The target is the anti-sigma factor antagonist of Streptomyces sp. col6.

Target sequence: MSPLKITPDETPAGPALQVIGELDYASSAALSLRTEALRLSPGQRLVVDLSGVEFCDSTGITALLAARQHAQAAGATMVLDAVPTHLIRIFTLTGLDQVFTFRPGDLA

Starting binder sequence: MNSVEELKEALKFLIDILEAKFKRAKKRGRAEDEAISKIMEEASKAIEEALKTIDDGGTPATLRKELQRLRGYLHEILEELAA

Modelled complex:
């Protein structure tokens, strides 16, 4: 099981998190704790870069949904960036492609 | 084209996510909200039917129908919990 690594950053539009490794049962709490510690203001964007995600199960997806709700509660928007092809396939089948907001150009 | 196994996996993902959201709603004291309670009741019945389809074997058409139904409930519960 690859350890999950979360690298924070700041952009002019708001915070960003780079997520690397396996986002699953053993690791999803780390994402939740990190997102809950973020300070978000109305109108900001939380960018979550998924380019390094090698595997994601239902607990990982639930943690992403919780991060989205955290941003919404602050009046901000979560944007998923660089979503790997295998995760896009799951999102399409589950309808989560209609729930999450994606970086322009990744889904055309 | 999605295989039967891919559709079953997606259905199991969706069931898990829905159940996690129901557990969250109960923990936040939202389970007695009429809109949320109705969604949870209807979705629970749909989950039972989807699990039977997974266990008994299903066609791609029946599995896609179950997926579409549960996708609808996920959208509804996410909207209500955001309110």
């Amino acid at each position: 099981m690859s350890p999950l690594k979360i690298t924070p950053d700041e952009t002019p539009a708001g915070p960003a998190l780079q997520v690397i490794g396996e986002l699953d049962y053993a690791s999803s709490a780390a994402l939740s704790l990190r997102t809950e510690a973020l300070r978000l203001s109305p109108g900001q964007r939380l960018v979550v870069d998924l380019s390094g995600v090698e595997f994601c199960d239902s607990t990982g997806i639930t943690a992403l949904l919780a991060a989205r709700q955290h941003a919404q509660a602050a009046g901000a928007t979560m944007v998923l960036d660089a979503v790997p092809t295998h995760l896009i396939r799951i999102f399409t089948l589950t309808g989560l492609d209609q729930v999450f907001t994606f970086r322009p150009g990744d889904l055309a | 084209m999605n295989s039967v196994e891919e559709l079953k996996e997606a259905l199991k993902f969706l069931i898990d996510i829905l159940e996690a959201k129901f557990k969250r709603a109960k923990k936040r004291g939202r389970a007695e909200d009429e809109a949320i309670s109705k969604i949870m009741e209807e979705a629970s019945k749909a989950i039972e039917e989807a699990l039977k389809t997974i266990d008994d074997g299903g066609t791609p058409a029946t599995l896609r129908k179950e997926l579409q139904r549960l996708r609808g409930y996920l959208h509804e519960i996410l909207e209500e919990l955001a309110a």

All structures and binding effects described here were computed, and none was measured.

## Variant 1: N2D+A82L

Binder N2, in the N-terminal loop, rested on target L93, while A82 in helix 3 grazed target Q72. Predicted binding was essentially unchanged, and the starting design remained the incumbent. D2 kept the L93 contact and L82 settled against Q72, a gain perhaps offset by the loss of binder L81's backbone hydrogen bond to target Q69.

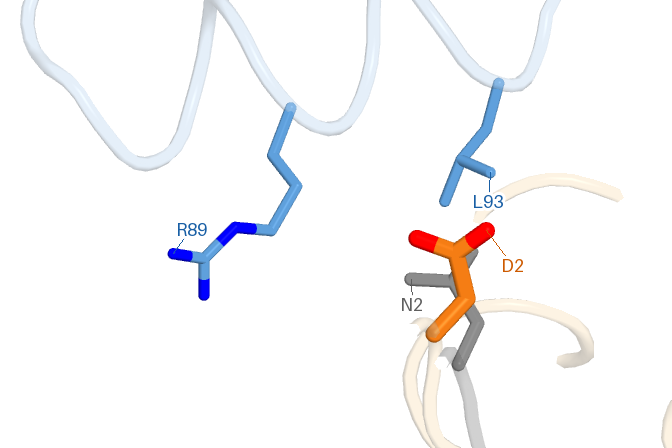
N2D near target R89 and L93, with the old side chain in gray, the new in orange and target residues in blue. Only one of the repeated predictions is pictured each time, with dashes for its possible hydrogen bonds; some don't hold up in repeat predictions, and the text doesn't count them.

## Variant 2: K12R+A20G+A82S

In helix 1, K12 had no lasting contact and A20 brushed target T62; A82 lay at the edge of target Q72. The variant was predicted to bind more weakly. R12 and G20 made no steady contact, S82 skimmed target Q69, and binder K21 left target L65. Glycine may have loosened helix 1.

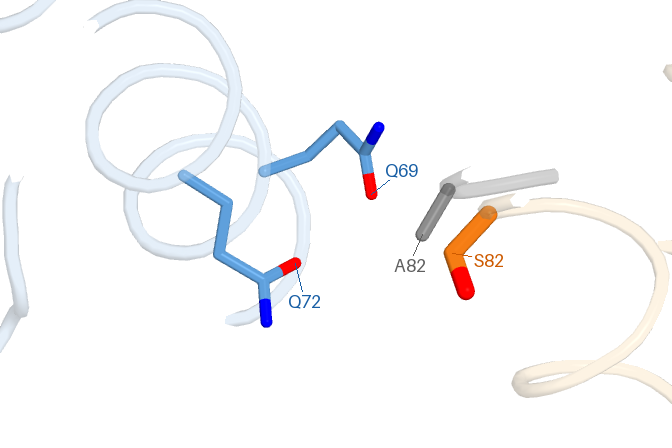
A82S with target Q69 and Q72.

## Variant 3: D16E+I17V

In helix 1, D16 hydrogen-bonded to target S58 and I17 packed against target I61. Together, the substitutions weakened predicted binding. E16 retained the hydrogen bond and V17 touched both S58 and I61, so the contacts offered no clear explanation.

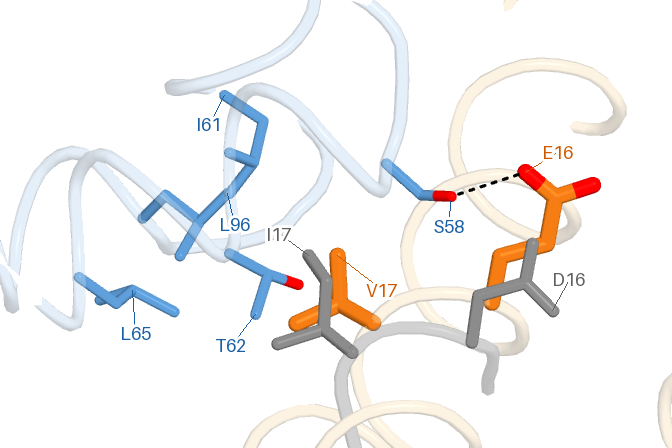
D16E and I17V near target S58 and I61.

## Variant 4: F13L+A35K+L78V

F13 in helix 1 contacted target D57, S58, I61 and I90, A35 in helix 2 had no steady partner, and L78 in helix 3 met target V99. The variant was predicted to bind about as tightly as the incumbent, which was retained. L13 gave up I90, K35 stayed clear of the target and V78 only skimmed target R68 and V99, while binder I17 gained S58. The aromatic ring appeared dispensable.

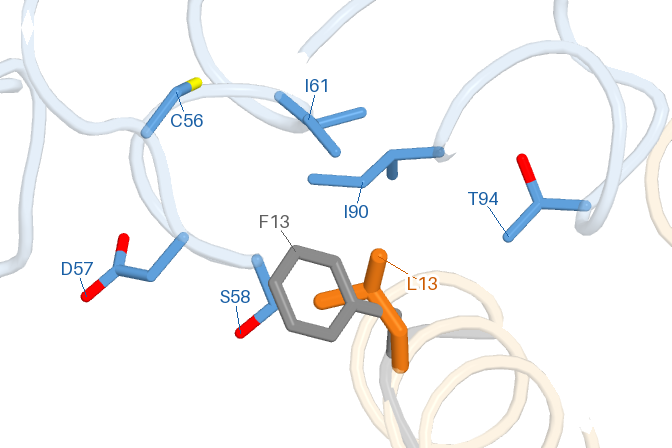
F13L among target D57, S58, I61 and I90.

## Variant 5: A20N+L67H+R71K

A20 lightly touched target T62; in helix 3, L67 grazed target L93 and R71 lay against target T94 and G95. This combination was predicted to bind more weakly. N20 hydrogen-bonded to T62, H67 did so to the L93 backbone, and binder F13 reached T94. However, K71 lost G95, binder D16 lost its bond to target S58, and binder K21 left target L65. The new polar contacts apparently did not repay these losses.

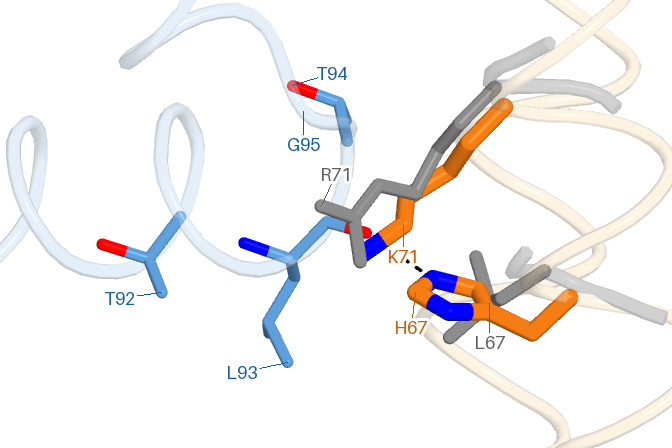
L67H and R71K beside target L93, T94 and G95.

## Variant 6: M1I+L74K+L78M

M1 at the N-terminus brushed target R89, while L74 and L78 in helix 3 covered target L96 and V99, respectively. Predicted binding was far weaker, and no reliable complex emerged. A charged lysine facing hydrophobic L96 was the most plausible cause, although it was not tested alone.

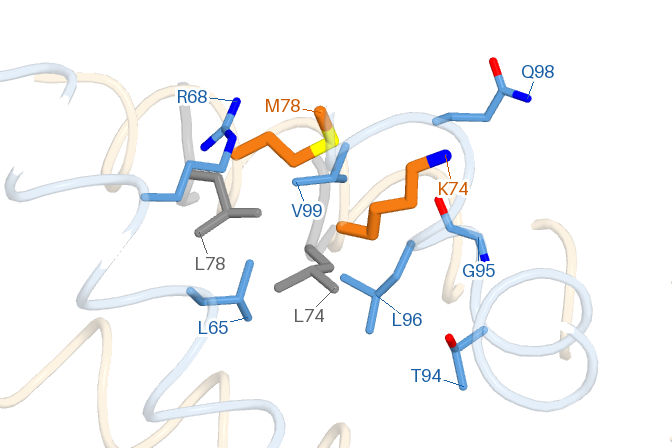
L74K and L78M near target L96 and V99, with the variant laid onto the earlier design's pose.

## Variant 7: N2P+F13L

N2 sat against target L93, and F13 spanned target D57, S58, I61 and I90. The pair was predicted to bind more tightly and became the incumbent. P2 retained L93, L13 kept only D57 and S58, and binder I17 gained S58. Proline may have stiffened the N-terminus while offering L93 a nonpolar ring. F13L had brought no gain in variant 4, but its different partners there left the credit unresolved.

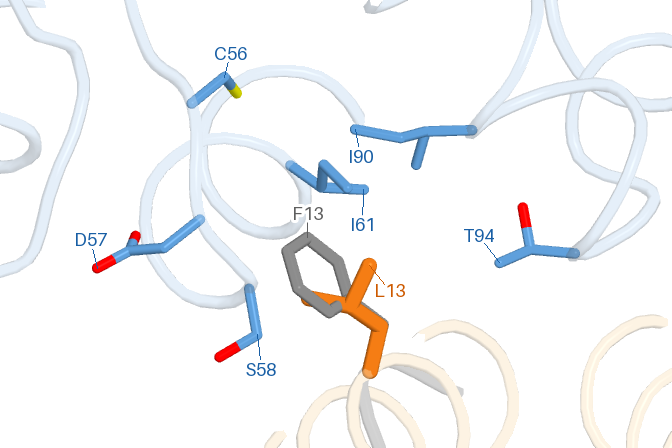
F13L with target D57, S58, I61 and I90.

## Variant 8: E6Y+L14Y+R24K

Along helix 1, E6 formed a salt bridge with target R89, L14 touched target T94, and R24 just reached target Q69. The variant was predicted to bind far more weakly than the new incumbent and could not be placed with confidence. Tyrosine removed the charge that complemented R89, and a second ring at position 14 may have crowded T94.

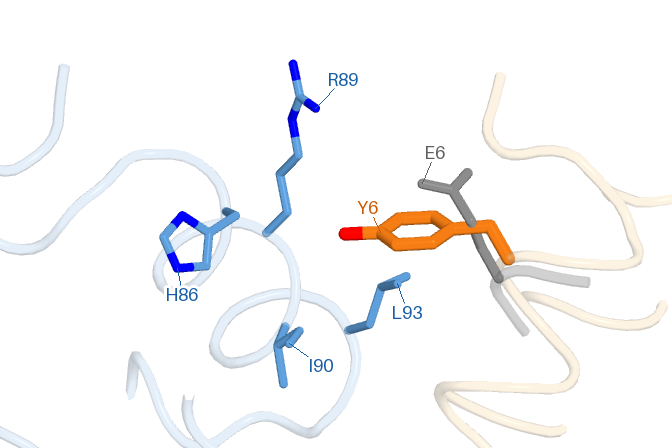
E6Y near target H86, R89, I90 and L93.

## Variant 9: P2G+A10K+L14F

P2 and the helix 1 residue A10 both lay on target L93, with L14 against target T94. Predicted binding fell sharply, leaving no dependable pose. A long, charged lysine probably suited alanine's place against L93 poorly, though a flexible glycine or bulky phenylalanine could also have contributed.

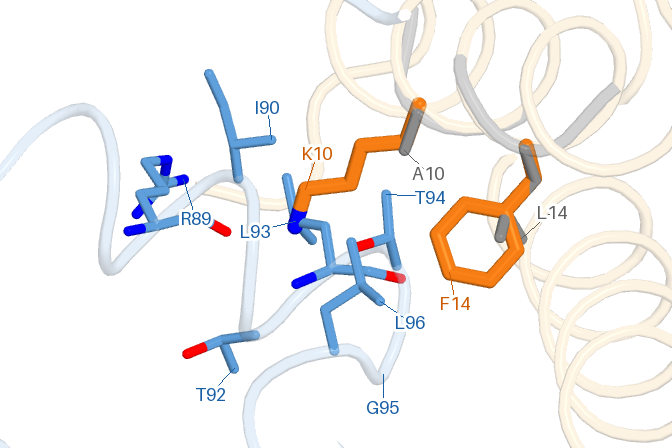
A10K and L14F near target L93 and T94, superimposed on the earlier design's pose.

## Variant 10: E6Q+I17T

E6 paired with target R89, and I17 contacted target S58 and I61. With both replaced, the design was predicted to bind much more weakly, and its placement was uncertain. Glutamine could not form the salt bridge, and threonine brought a hydroxyl toward nonpolar I61; either might have been responsible.

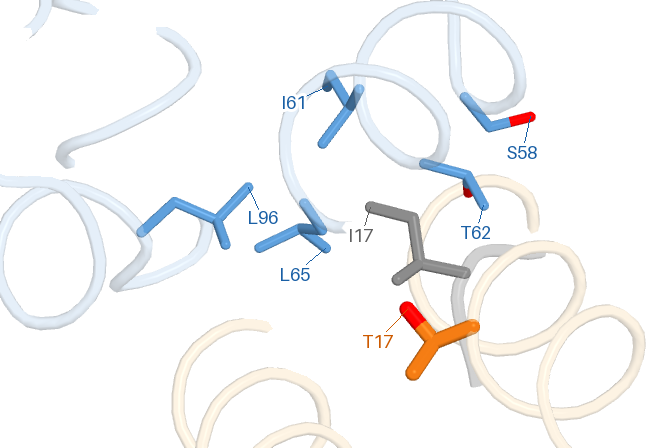
I17T near target S58 and I61, overlaid on the earlier design's pose.

## Variant 11: L14I+L78F

L14 rested on target T94 and L78 on target V99. Weaker binding was predicted. Both contacts survived, F78 also reached target L65, and binder L13 gained target I90, but binder K21 lost L65 and binder I17 lost target S58. The larger ring may have shifted helix 1 on the target.

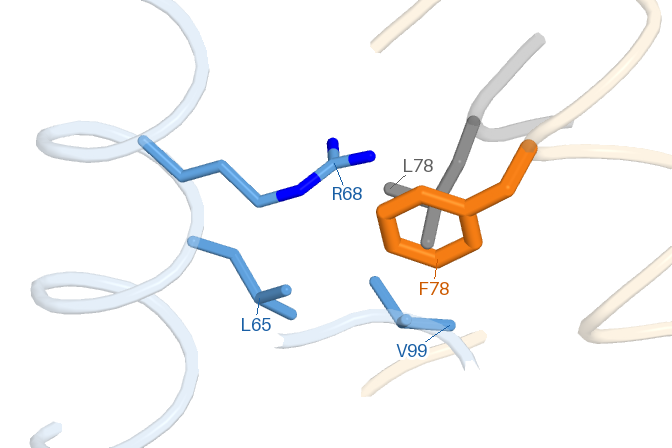
L78F with target L65, R68 and V99.

## Variant 12: L67P+A82L

Both helix 3 residues made marginal contacts, L67 with target L93 and A82 with target Q69 and Q72. The variant was predicted to bind far more weakly, with no trustworthy pose. Because A82L had been tolerated in variant 1, suspicion fell on proline, which disrupts a helix's backbone hydrogen bonding.

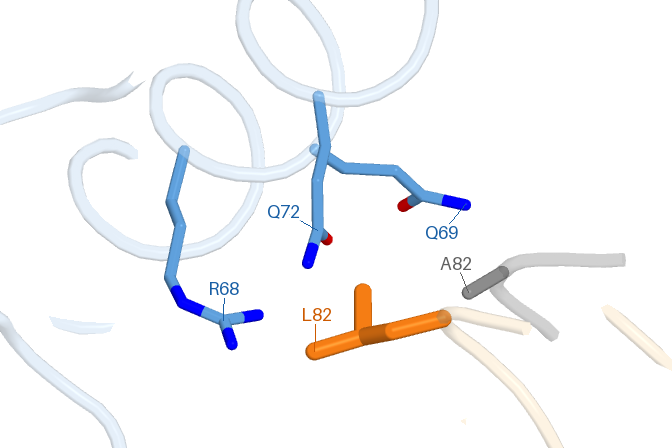
A82L beside target R68, Q69 and Q72.

## Variant 13: A10Q+I17Y+L78V

A10 met target L93, I17 met target S58 and I61, and L78 met target V99. The substitutions greatly weakened predicted binding, and the complex could not be modelled reliably. L78V had been accommodated in variant 4, which suggested that the larger, more polar residues at 10 or 17 fitted poorly.

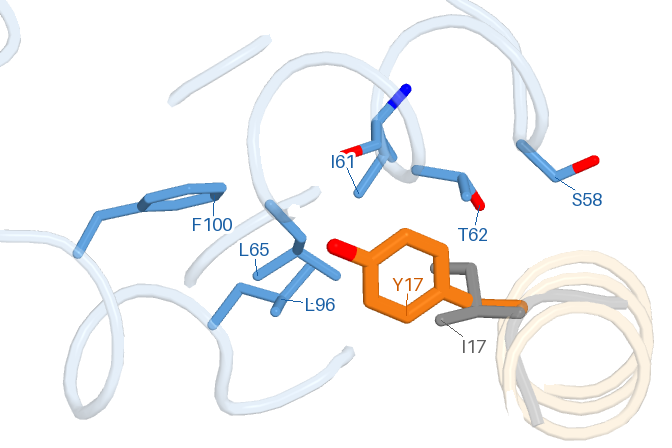
I17Y near target S58, I61 and L65, laid onto the earlier design's pose.

## Variant 14: L13M+L78S

L13 touched target D57 and S58, while L78 covered target V99. This variant was predicted to bind far more weakly. M13 extended to target I61 and I90, but S78 made no steady contact, and binder K21 and R71 lost their packing against target L65 and T94, respectively. A small polar serine probably deprived helix 3 of a hydrophobic anchor.

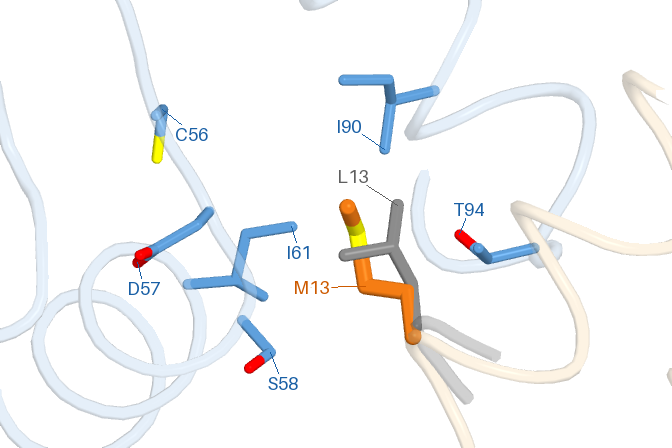
L13M among target D57, S58, I61 and I90.

## Variant 15: L13M+D16Q

L13 lay against target D57 and S58, and D16 hydrogen-bonded to S58. Predicted binding hardly moved, so the incumbent stood. M13 again reached target I61 and I90, and Q16 preserved the hydrogen bond, suggesting that it needed no negative charge. The tolerance of methionine also implicated L78S in the preceding loss.

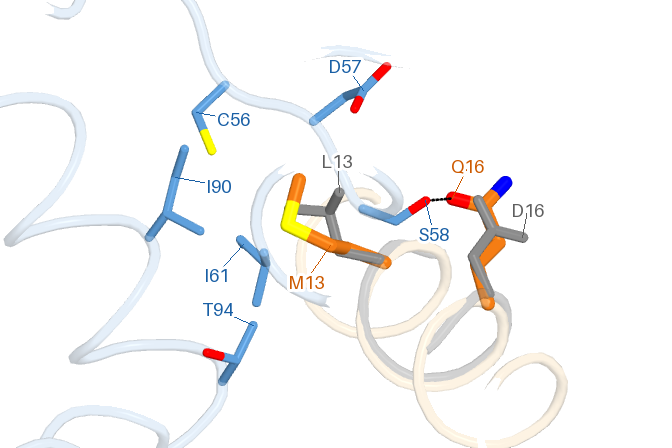
L13M and D16Q near target D57, S58, I61 and I90.

## Variant 16: M1Q+R71Q+H75R

M1 and the helix 3 residue H75 lacked steady contacts, whereas R71 lay on target T94 and G95 and hydrogen-bonded to the backbone of target L93. The variant was predicted to bind more tightly and replaced the incumbent. Q71 kept those contacts and added a hydrogen bond to the T94 backbone. Q1 and R75 grazed target R89 and V99, respectively, and binder L13 exchanged target D57 for T94. The glutamine amide plausibly suited the exposed backbone at this helix end, though its effect was not isolated.

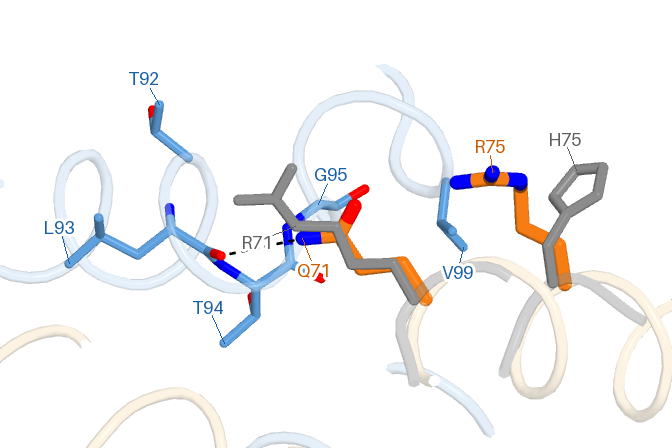
R71Q and H75R with target L93, T94, G95 and V99.

## Variant 17: P2N+I17H

P2 contacted target L93, and I17 lay on target S58 and I61. Much weaker binding was predicted, without a credible pose. Asparagine had occupied position 2 in the starting complex, so a polar histidine ring against I61 was the likelier cause.

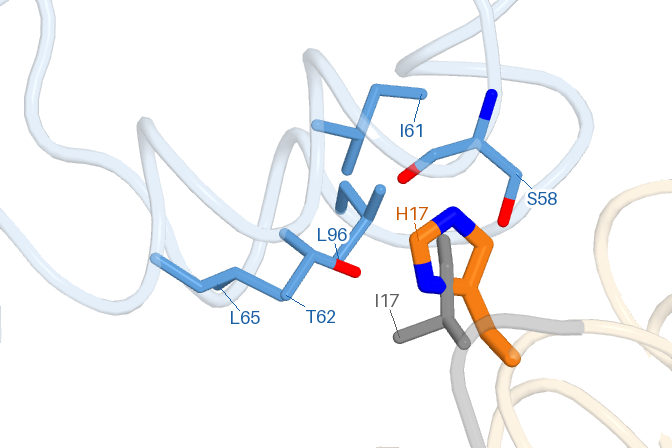
I17H near target S58, I61 and L65.

## Variant 18: L13E+D16G+Q71K

L13 packed against target S58 and T94, D16 hydrogen-bonded to S58, and Q71 bonded to the backbone of target L93 and T94. The variant was predicted to bind far more weakly, and no convincing arrangement was found. It put charge at a previously nonpolar position and removed both hydrogen-bonding side chains, so several causes were possible.

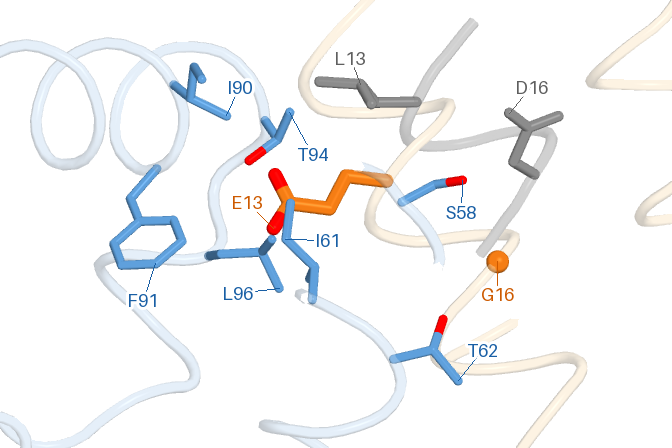
L13E and D16G near target S58, I61 and T94, superimposed on the earlier design's pose.

## Variant 19: L14E+R24Q+R28F

L14 touched target T94, R24 had no steady partner, and R28, further along helix 1, brushed target Q69. The variant was predicted to bind about as tightly as the incumbent and was not adopted. E14 still met T94 and Q24 hydrogen-bonded to Q69, while F28 made no lasting contact. Binder I17 lost target S58, and Q71 lost its bond to T94. Gains and losses may have cancelled, and position 14 apparently did not require a hydrophobic residue.

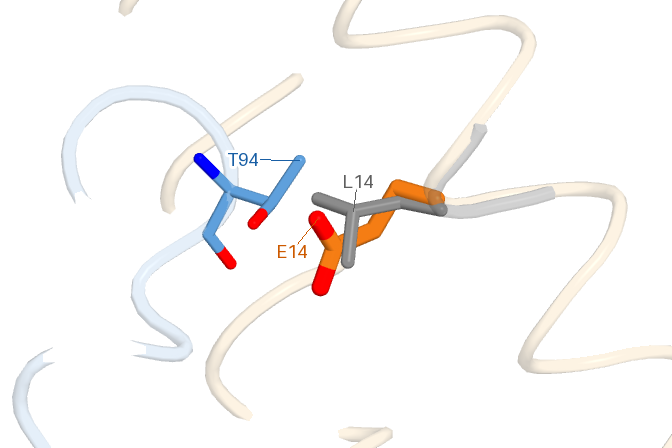
L14E beside target T94.

## The final design and the target's preferences

The best design was variant 16, which carried M1Q+N2P+F13L+R71Q+H75R. It was predicted to bind far more tightly than the starting design, with a confidently modelled interface.

Final binder sequence: QPSVEELKEALKLLIDILEAKFKRAKKRGRAEDEAISKIMEEASKAIEEALKTIDDGGTPATLRKELQRLQGYLREILEELAA

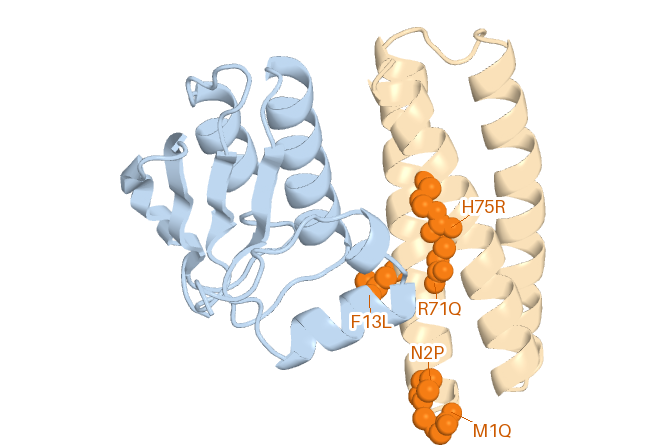
The final complex, with the target in pale blue, the binder in pale orange and side chains differing from the start as orange spheres.

Because substitutions were always combined, preferences at single positions remained inferences. The predictions favored nonpolar binder residues over the target's hydrophobic surface: proline at 2 and a small alanine at 10 against L93, isoleucine at 17 against I61, and leucine at 78 against V99, where valine was also tolerated. Every variant that replaced I17 was predicted to bind more weakly. Position 13, near target S58, accepted leucine, methionine or phenylalanine, and position 14, on target T94, accepted leucine or glutamate.

Around these contacts, the predictions favored glutamate at binder position 6 for target R89, a hydrogen-bonding aspartate or glutamine at 16 for target S58, and glutamine at 71 for the backbone of target L93 and T94. Binder K21 against target L65, and the backbone bond from binder L81 to target Q69, completed the interface.

The predictions argued against larger residues at binder position 10, aromatic rings at 14, polar residues at 17, serine or phenylalanine at 78, lysine at 71 or 74, and proline or glycine within the contacting helices. Additional contacts did not reliably improve predicted binding, particularly when existing ones were lost.